Engineer: The target is the translesion DNA synthesis-associated protein ImuA from Curvibacter.

Target sequence: MSALLLDAIPSLWRACDLGQSAAPVCPSGFAVLDAELPGGGWPCGQLTEVLQPQAGWREWRLLAPSLARLSRQGSVMLVGPPLVPHLPALAWQGLVLDSLIWVQADSPTERLWAAEQALRCQTLAALLVWLPSGLSQGLRRLQLAAQAGRQAAPPCLWALRPWSARQQASPAPLRLGLRAGPGDALEVLMLKRRGRVLEQGLLLPAARPPALRAGPGAVPPQTPVSPSPRPFKPDRHVVDRALARPLG

Starting minibinder: MELEEKTVKVVSMLTGEVKEKKVKIDPNAKMAPLQTKSGKLYFAFKKDDEWVILNANLLDEELELIK

The two are predicted to dock like this:
């Protein structure tokens, strides 16, 4: 095969291009996505943007496989999440719940500050921060903080932002957009990445977690360590004070 | 800087149960990165004049401010 073949296959990377940026990565859990992510997975120590129609839509479906792995390696910090995720479902996907850290921060300024502090912590494995559109300087600060981090193992950093942010320039080296695919599939658009532009969306298959869930007919966990009954709903007064409600 | 002992409410996001812990924190800060002796990260934030940690489960370990 000649050098012309490399030019004719837009998603194909030459080994020298890949080798010049041998940064650590975390597999996404989706082979079709990893084939298109530079380095073969989510970059660590760099900012990744994930754009979607609204906060809370599909970020957990996209990220849960990676967060399960990362939660065994260190803390997973959630800065300004729009809703409490369904914790039992995340645990069924293998996420270590004790590694989760919630930071309730209502303003973008507070969220950026908390994210920057977290990026200096040695035990951070993953950071998700929910941010509005705009904030170009704040995003630049996050990218720089991630690159200057002193962690022995750099964390994965995701900024979850509205779809409208795609019209604005971003310092993030990797930008993805999420939208509904056919059926219950999730479509992932590579809005920005190192290398060639990929215009076709990637389809992540619908609802593969049911095959991995510890449901009523599924194989029970290998250890019956949690005899605790069903989790009760949190005390709403305390949780409501600790977590700001969305103002609509 | 001068640290003051503050009561921090650790809230279980699974159950809503609350446990109080005493932690030395900068009284002028709104948020404090904390760690256990083993280096596990926690983040306390001030809400309604109370210090709060949100965690999946209750926390039994001692916490210190990350410098």
């Amino acid at each position: 095969m000649s050098a012309l073949l490399l030019d004719a296959i837009p998603s194909l990377w030459r080994a020298c291009d890949l080798g010049q940026s041998a940064a650590p990565v975390c597999p996404s859990g989706f082979a079709v996505l990893d084939a298109e992510l530079p380095g073969g997975g989510w970059p660590c120590g760099q900012l990744t943007e994930v754009l979607q129609p609204q906060a809370g839509w599909r970020e957990w479906r996209l990220l849960a496989p990676s967060l399960a792995r990362l939660s065994r390696q260190g803390s997973v910090m959630l800065v300004g999440p729009p809703l409490v995720p369904h914790l039992p479902a995340l645990a069924w996907q293998g996420l270590v719940l004790d590694s989760l850290i919630w930071v309730q921060a209502d303003s973008p300024t507070e969220r950026l500050w908390a994210a920057e502090q977290a990026l200096r912590c040695q035990t951070l494995a993953a950071l998700l921060v929910w941010l509005p559109s705009g904030l170009s300087q704040g995003l630049r600060r996050l990218q720089l903080a991630a690159q200057a981090g002193r962690q022995a193992a750099p964390p994965c950093l995701w900024a979850l932002r509205p779809w409208s942010a795609r019209q604005q320039a971003s310092p993030a080296p990797l930008r993805l957009g999420l939208r509904a695919g056919p059926g219950d599939a999730l479509e992932v658009l590579m809005l920005k990445r190192r290398g060639r532009v990929l215009e076709q969306g990637l389809l992540l298959p619908a609802a593969r977690p049911p095959a991995l869930r510890a449901g009523p007919g599924a194989v029970p966990p290998q250890t019956p360590v949690s005899p605790s009954p069903r989790p009760f709903k949190p005390d709403r007064h305390v949780v409501d004070r600790a977590l700001a409600r969305p103002l609509g | 800087m001068e640290l003051e002992e503050k009561t921090v409410k650790v809230v279980s996001m699974l159950t809503g149960e609350v446990k109080e812990k005493k932690v030395k924190i900068d009284p002028n800060a709104k948020m404090a990165p904390l760690q256990t002796k083993s280096g596990k990260l926690y983040f306390a934030f001030k809400k309604d004049d109370e210090w709060v940690i949100l965690n999946a489960n209750l926390l039994d370990e001692e916490l210190e401010l990350i410098k």

Analyst: All structures and binding effects here are model predictions, so experiments might show something different.

Engineer: Binder K40, on strand 4, hydrogen-bonds to the backbone of target D98. With K40Y, would the binder hold on more firmly?

Analyst: No, less firmly, by the prediction. The tyrosine only grazes target S75 and T123, and binder M31 loses target A114. The ring probably offers too little to replace the lost hydrogen bond. The starting design remains the parent.

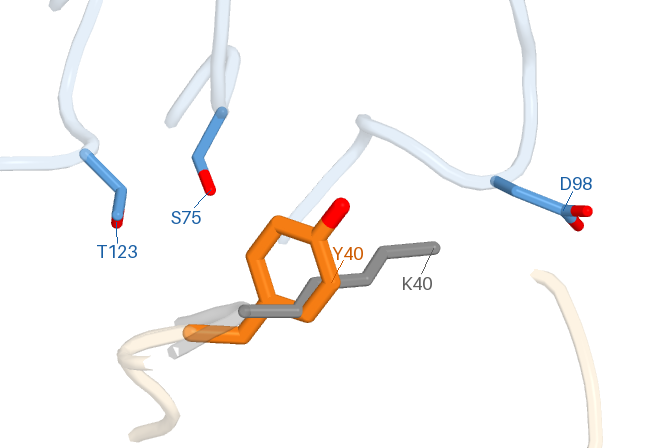
K40Y near target S75, D98 and T123, with the old side chain gray, the new one orange and target residues blue. These views use one predicted model apiece and draw its polar contacts as dashes; the description keeps to bonds found in a majority of the models.

Engineer: Binder T15 sits in a loop and just brushes target F232. Is T15F worth making?

Analyst: Probably not; binding is predicted to fall. The phenylalanine finds no stable partner, and neighboring binder L14 loses target L97. The extra bulk may disturb the loop, so T15 stays.

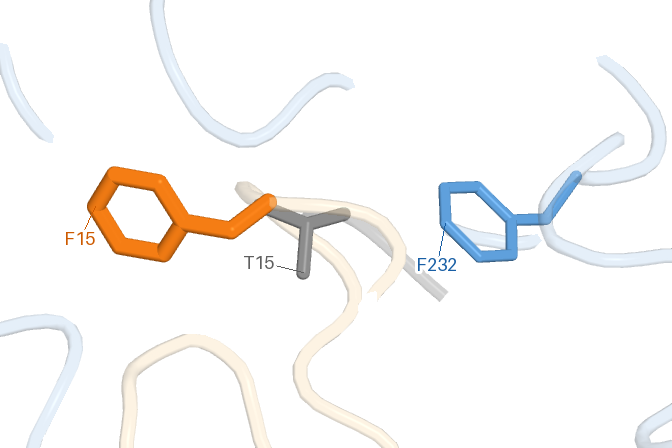
T15F, shown with target F232.

Engineer: I only have budget for mutants that improve binding. K40R+I66M changes the binder lysine bonded to target D98 and a loop residue with no lasting target contact. Does it qualify?

Analyst: It doesn't; predicted binding is flat, and the parent stays. Arginine keeps the backbone bond to target D98, so it plausibly does the lysine's job. Binder M66 skims target Q117, the pose shifts, and binder F45 loses target V103.

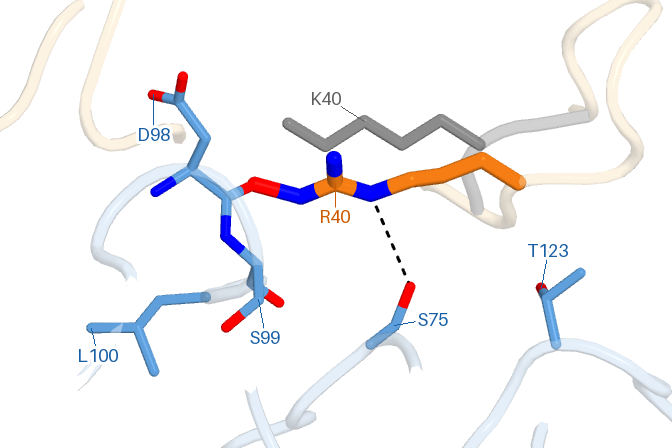
K40R with target D98, S99 and L100.

Engineer: Binder F45, on strand 4, lies against target V103 and Q104. Should F45H bind worse than the parent?

Analyst: No, it should bind far better, and it becomes the parent. The binder repositions, with H45 keeping only target Q104, which binder L54 now reaches too. Those contacts hardly explain so large a gain, though a smaller, more polar ring may suit this spot near acidic target D106 and E110.

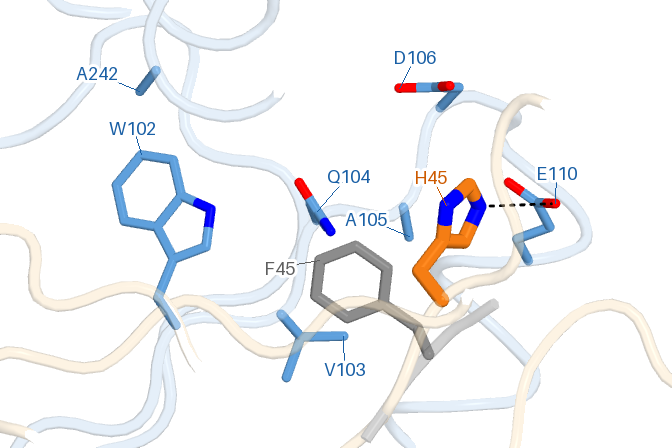
F45H among target V103, Q104, D106 and E110.

Engineer: On binder strand 4, the G39 backbone hydrogen-bonds to target T123, and L41 nestles against target M77, A118 and C121. Would G39Q+L41H give a firmer hold?

Analyst: No, a far weaker one is predicted, so neither is kept. In a shifted pose, binder Q39 loses the bond, H41 meets only target C121 and T123, and binder P33 and F43 both leave target W113. Glycine's backbone freedom may matter, or histidine may be too polar for that patch; this pair can't separate the two.

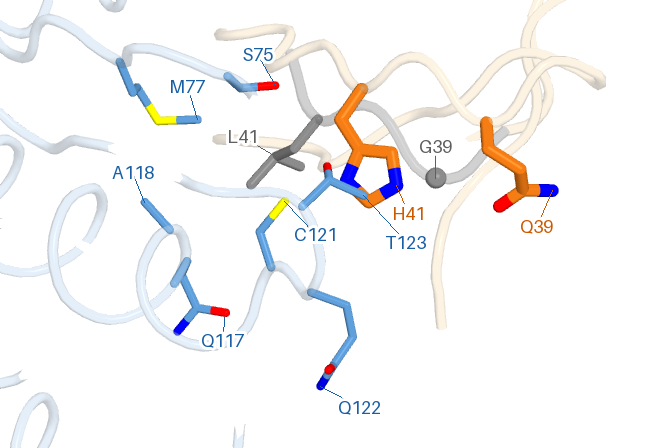
G39Q+L41H with target M77, A118, C121 and T123.

Engineer: I'm thinking about F43V. Binder F43, also on strand 4, touches target M77, V103, W113, A114 and Q117. Worth it?

Analyst: Probably not; binding is predicted to fall steeply. Valine reaches only target V103. The pose moves, binder L41 trades target A118 for I101, and binder G39 and Y42 lose their contacts. A short, branched side chain apparently can't fill this largely hydrophobic pocket, so F43 stays.

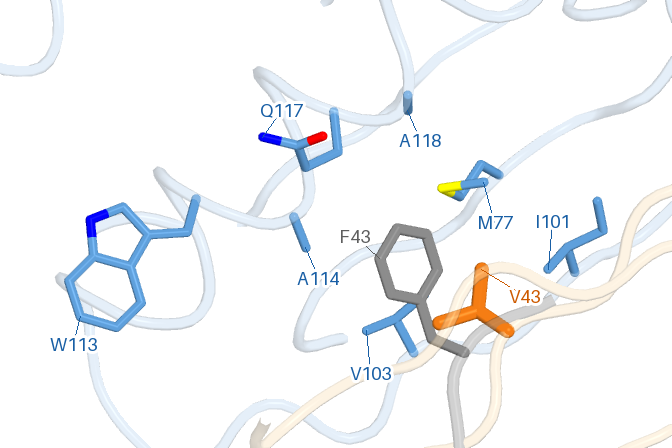
F43V amid target M77, V103, W113, A114 and Q117.

Engineer: G16Y+F43L puts leucine in that same pocket and replaces a glycine on binder strand 2 that has no regular target partner. Does that earn a place in my budget?

Analyst: It doesn't; computed binding drops sharply. Binder Y16 finds target V238, but L43 holds only target V103. As the pose shifts, binder P33, L41 and L54 each lose some packing. I suspect the missing ring, although the glycine change could contribute.

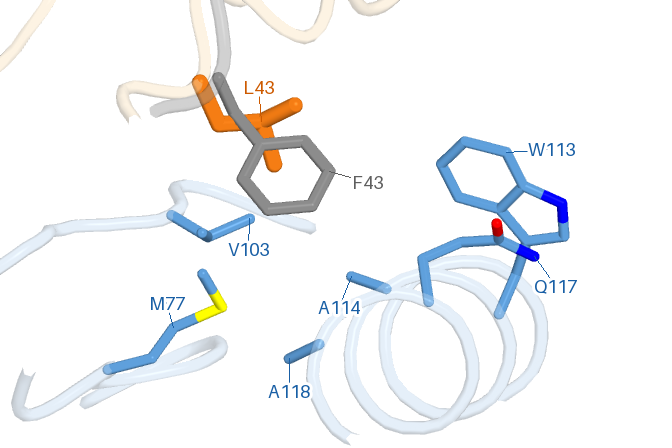
F43L from G16Y+F43L, with target M77, V103 and W113.

Engineer: Should F43M, with a flexible methionine replacing the ring in that pocket, bind worse than the parent?

Analyst: Yes, it is predicted to be worse, and the parent stands. Methionine keeps target M77, V103 and A114 but misses W113 and Q117 on the helix, while target I101 passes from binder Y42 to L41. Partial filling may be why it costs less than valine.

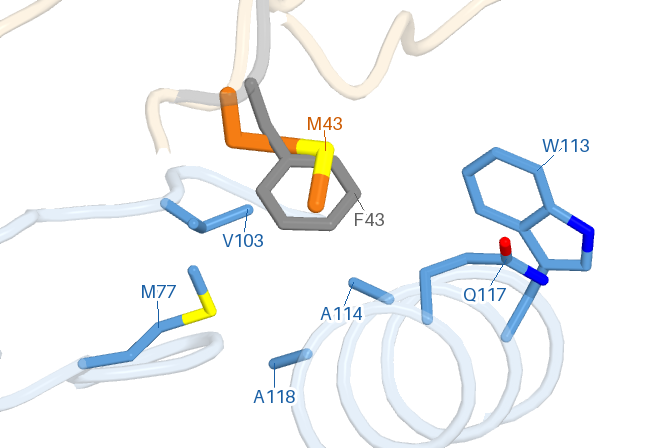
F43M with target M77, V103, W113, A114 and Q117.

Engineer: Binder L54, on strand 5, rests on target W102 and Q104. Would L54Y grip more firmly?

Analyst: Yes, more firmly in the prediction, and this mutant is the new parent. Tyrosine has the same partners, so no new contact explains the gain. Its broad, flat ring may simply fit better against the tryptophan and glutamine.

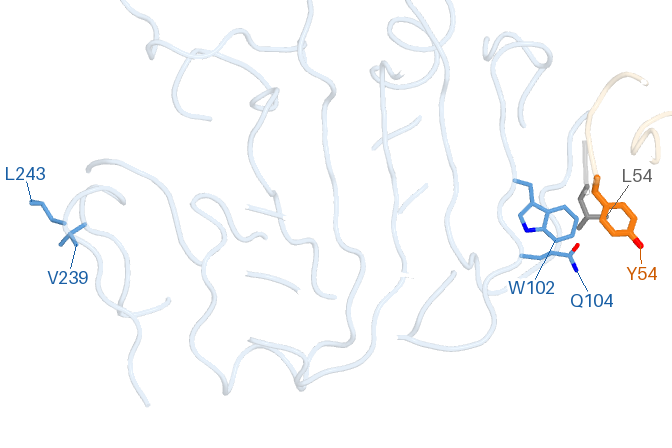
L54Y beside target W102 and Q104.

Engineer: In this parent, binder H45 touches target Q104 and hydrogen-bonds to its backbone, while binder I66 grazes target Q117. Is H45E+I66V worthwhile?

Analyst: Probably, yes. A gain is predicted, and both changes carry forward. Binder E45 lies against target V103 and Q104 and bonds to the backbone of Q104 and A105, while binder K47 regains a salt bridge it had with target D106 in the starting design. A carboxylate accepts hydrogen bonds from backbone amides well, which may help. Binder V66 has no steady contact, but neither change is tested alone.

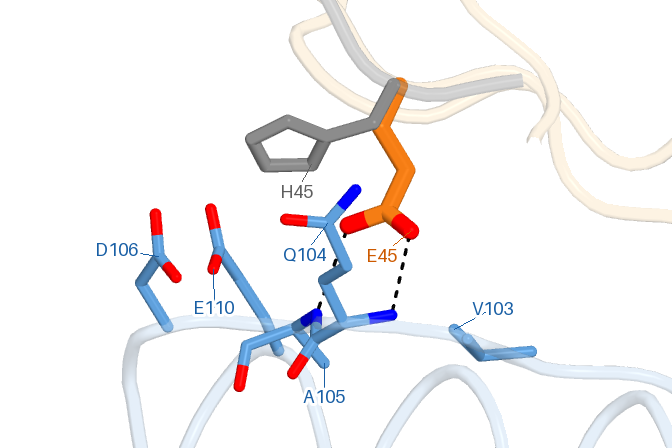
H45E with target V103, Q104, A105 and D106.

Engineer: Binder Y42, on strand 4, leans on target I101. Does Y42W qualify as an improvement worth paying for?

Analyst: It doesn't; expected binding goes far down. Tryptophan scarcely reaches target I101, and binder L41 loses target M77, although binder M31 and K47 gain packing. The larger ring may fit poorly and unsettle its neighbor, so Y42 stays.

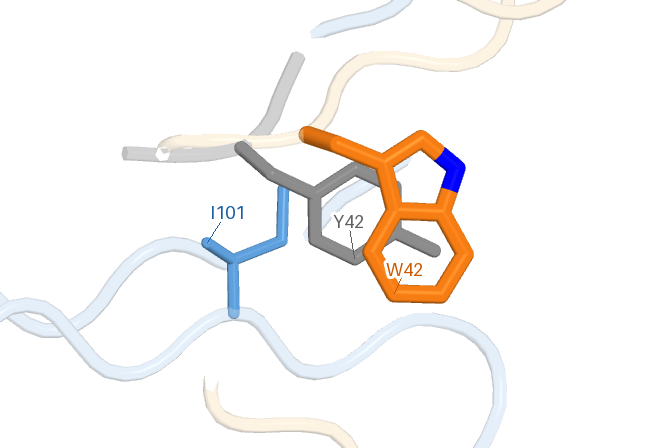
Y42W next to target I101.

Engineer: Binder M13, in a loop, contacts target P85, L87 and W102, and binder F43 still fills the pocket by target M77 and W113. Should I expect M13I+F43E to bind worse than the parent?

Analyst: Yes, far worse by the prediction, and it is dropped. No reliable pose emerges, so I can't describe new contacts. Burying a charge in the phenylalanine's pocket is a plausible cause, but the loop change may also hurt.

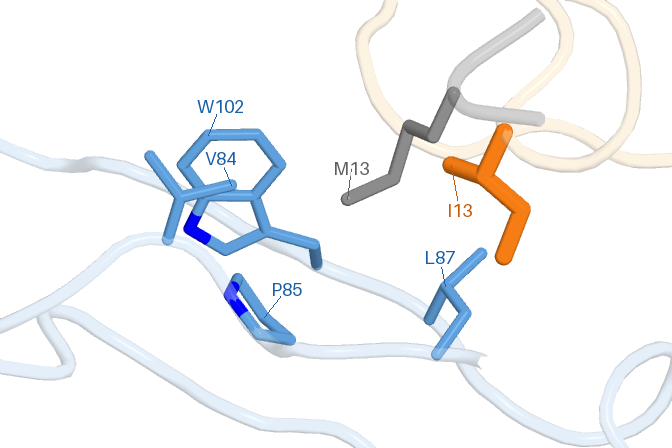
M13I laid onto the parent's pose, with target V84, P85, L87 and W102.

Engineer: E45R reverses the charge of the binder residue bonded to the backbone of target Q104 and A105. Would it hold more firmly?

Analyst: No, it is modelled to hold about as firmly as before, so E45 stays. Arginine keeps the bond to target Q104 and forms salt bridges with target D106 and E110, while binder K47 loses its own bridge. Gains and losses may cancel, and the position seems to accept either charge.

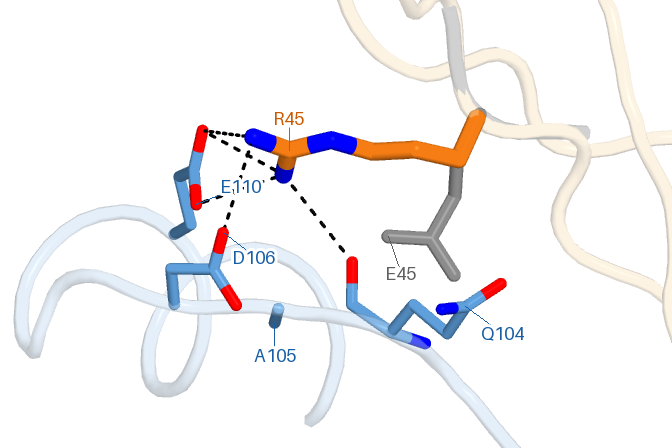
E45R with target Q104, D106 and E110, the parent binder laid onto the new pose.

Engineer: What about M13F+M31D? Binder M13 sits against target P85, L87 and W102, and binder M31, on strand 3, against target E110. Worth a try?

Analyst: Probably not; a large loss of binding is predicted, and the binder can't be placed with confidence. Aspartate might be repelled by target E110, or the rigid phenylalanine might crowd the loop's site. Both methionines stay.

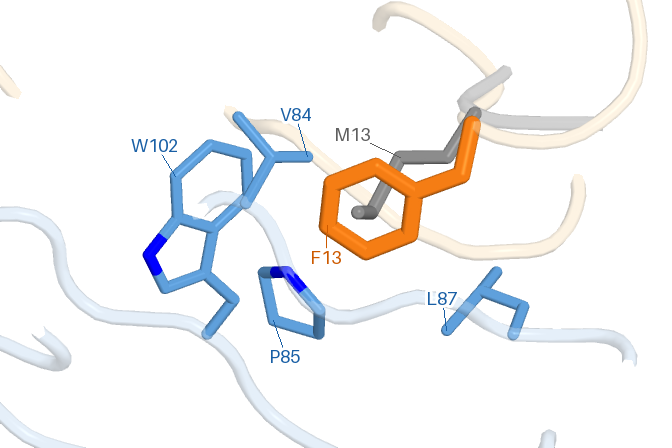
M13F overlaid on the parent's pose, near target P85, L87 and W102.

Engineer: Binder N55, on strand 5, makes only glancing contact with target L100. Does N55D make the cut for better binding?

Analyst: It doesn't; predicted binding goes down, so N55 stays. Aspartate makes the same light contact, but binder Y54 loses target Q104, and target I101 passes from binder Y42 to K40. The cost looks indirect, perhaps from the new charge disturbing nearby packing.

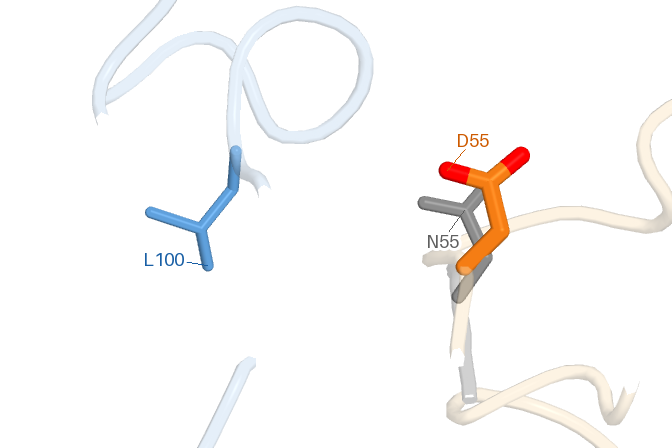
N55D beside target L100.

Engineer: Binder L41 still covers target M77, A118 and C121. Should L41K bind worse than the parent?

Analyst: Yes, it is expected to bind far worse, and it is set aside. Lysine retains only target C121. Binder M13 slides from target P85 and L87 to V84, and binder Y54 gains a hydrogen bond to target Q104. The leucine's nonpolar patch probably tolerates polar groups poorly, which would also fit the earlier mutant containing L41H.

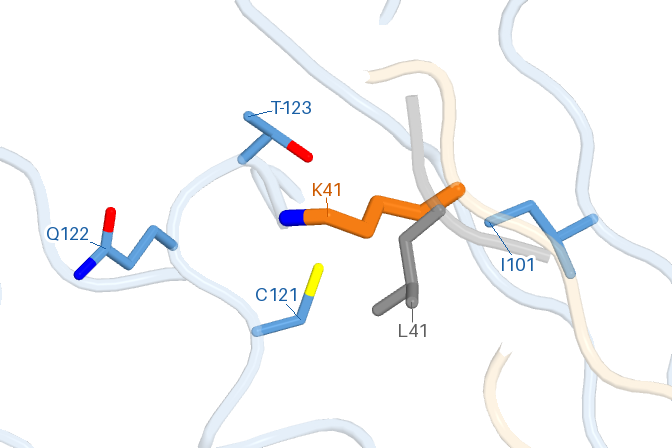
L41K with target I101, C121 and T123, the parent binder laid onto the new pose.

Engineer: E45F restores the binder's original residue in place of the glutamate bonded to target Q104 and A105. Would the hold be firmer?

Analyst: No, much less firm, according to the prediction, so E45 remains. The ring touches target V103, Q104, A105 and E110, but the glutamate's hydrogen bonds vanish, as does the one from binder G39 to target T123. Hydrogen bonding seems to matter more here than broad packing.

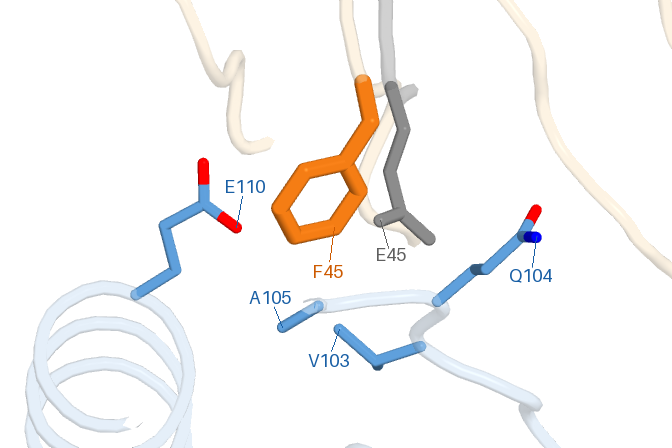
E45F among target V103, Q104, A105 and E110.

Engineer: I'm considering F43L+A56Y. It replaces the binder's ring in the pocket by target W113, plus a loop alanine that touches target L97. Worth it?

Analyst: Probably not; binding is predicted to fall a long way. Binder L43 keeps target M77, V103 and A114 but misses W113 and Q117. Binder Y56 spreads over target L87, L97 and D98, while binder N57 loses its hydrogen bond to that aspartate. Either an underfilled pocket or a crowded loop could be responsible, and neither change is kept.

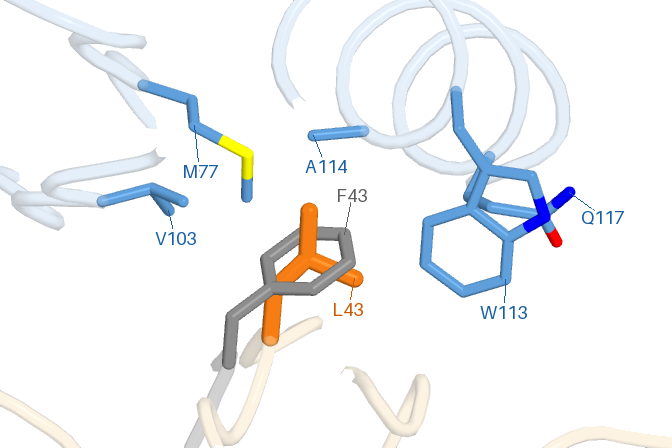
F43L from F43L+A56Y, with target M77, V103, W113, A114 and Q117.

Engineer: Which design comes out best overall?

Analyst: The one carrying F45E+L54Y+I66V, which has a confidently modelled interface and is predicted to bind far better than the start.

Final sequence: MELEEKTVKVVSMLTGEVKEKKVKIDPNAKMAPLQTKSGKLYFAEKKDDEWVIYNANLLDEELELVK

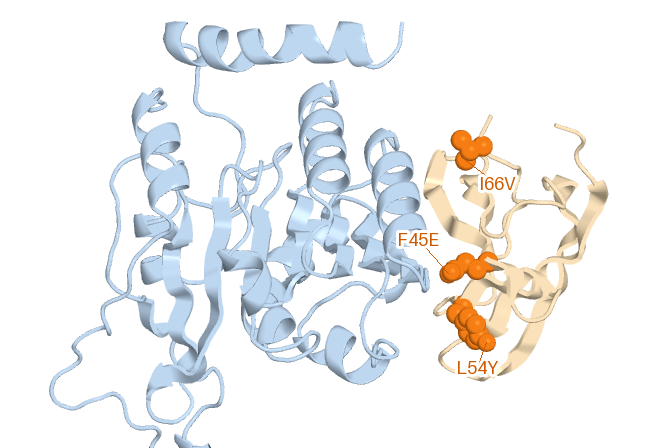
The final complex, with the target pale blue, the binder pale orange and the side chains of F45E+L54Y+I66V as orange spheres.

Engineer: So what does this target want from a binder?

Analyst: The predictions favor a hydrophobic center on binder strand 4. That means phenylalanine at 43, spanning target M77, V103, W113, A114 and Q117; leucine at 41, against target M77, A118 and C121; and tyrosine at 42, on target I101.

On either side, they favor hydrogen bonds. Binder G39 bonds to target T123, and lysine, or apparently arginine, at 40 reaches the backbone of target D98. Binder position 45 does best with a polar side chain, such as glutamate or arginine, that can bond to the backbone around target Q104. Beyond that strand, tyrosine is preferred to leucine at 54, against target W102 and Q104. Binder M13, M31, A56 and N57 also contact the target, but no single change establishes what they need.

The predictions argue against smaller side chains at 43, polar ones at 41, phenylalanine at 45 and aspartate at 55. Added aromatic bulk at 15, 40 or 42 is also expected to weaken binding, and touching more target residues is no guarantee of a gain when it costs hydrogen bonds.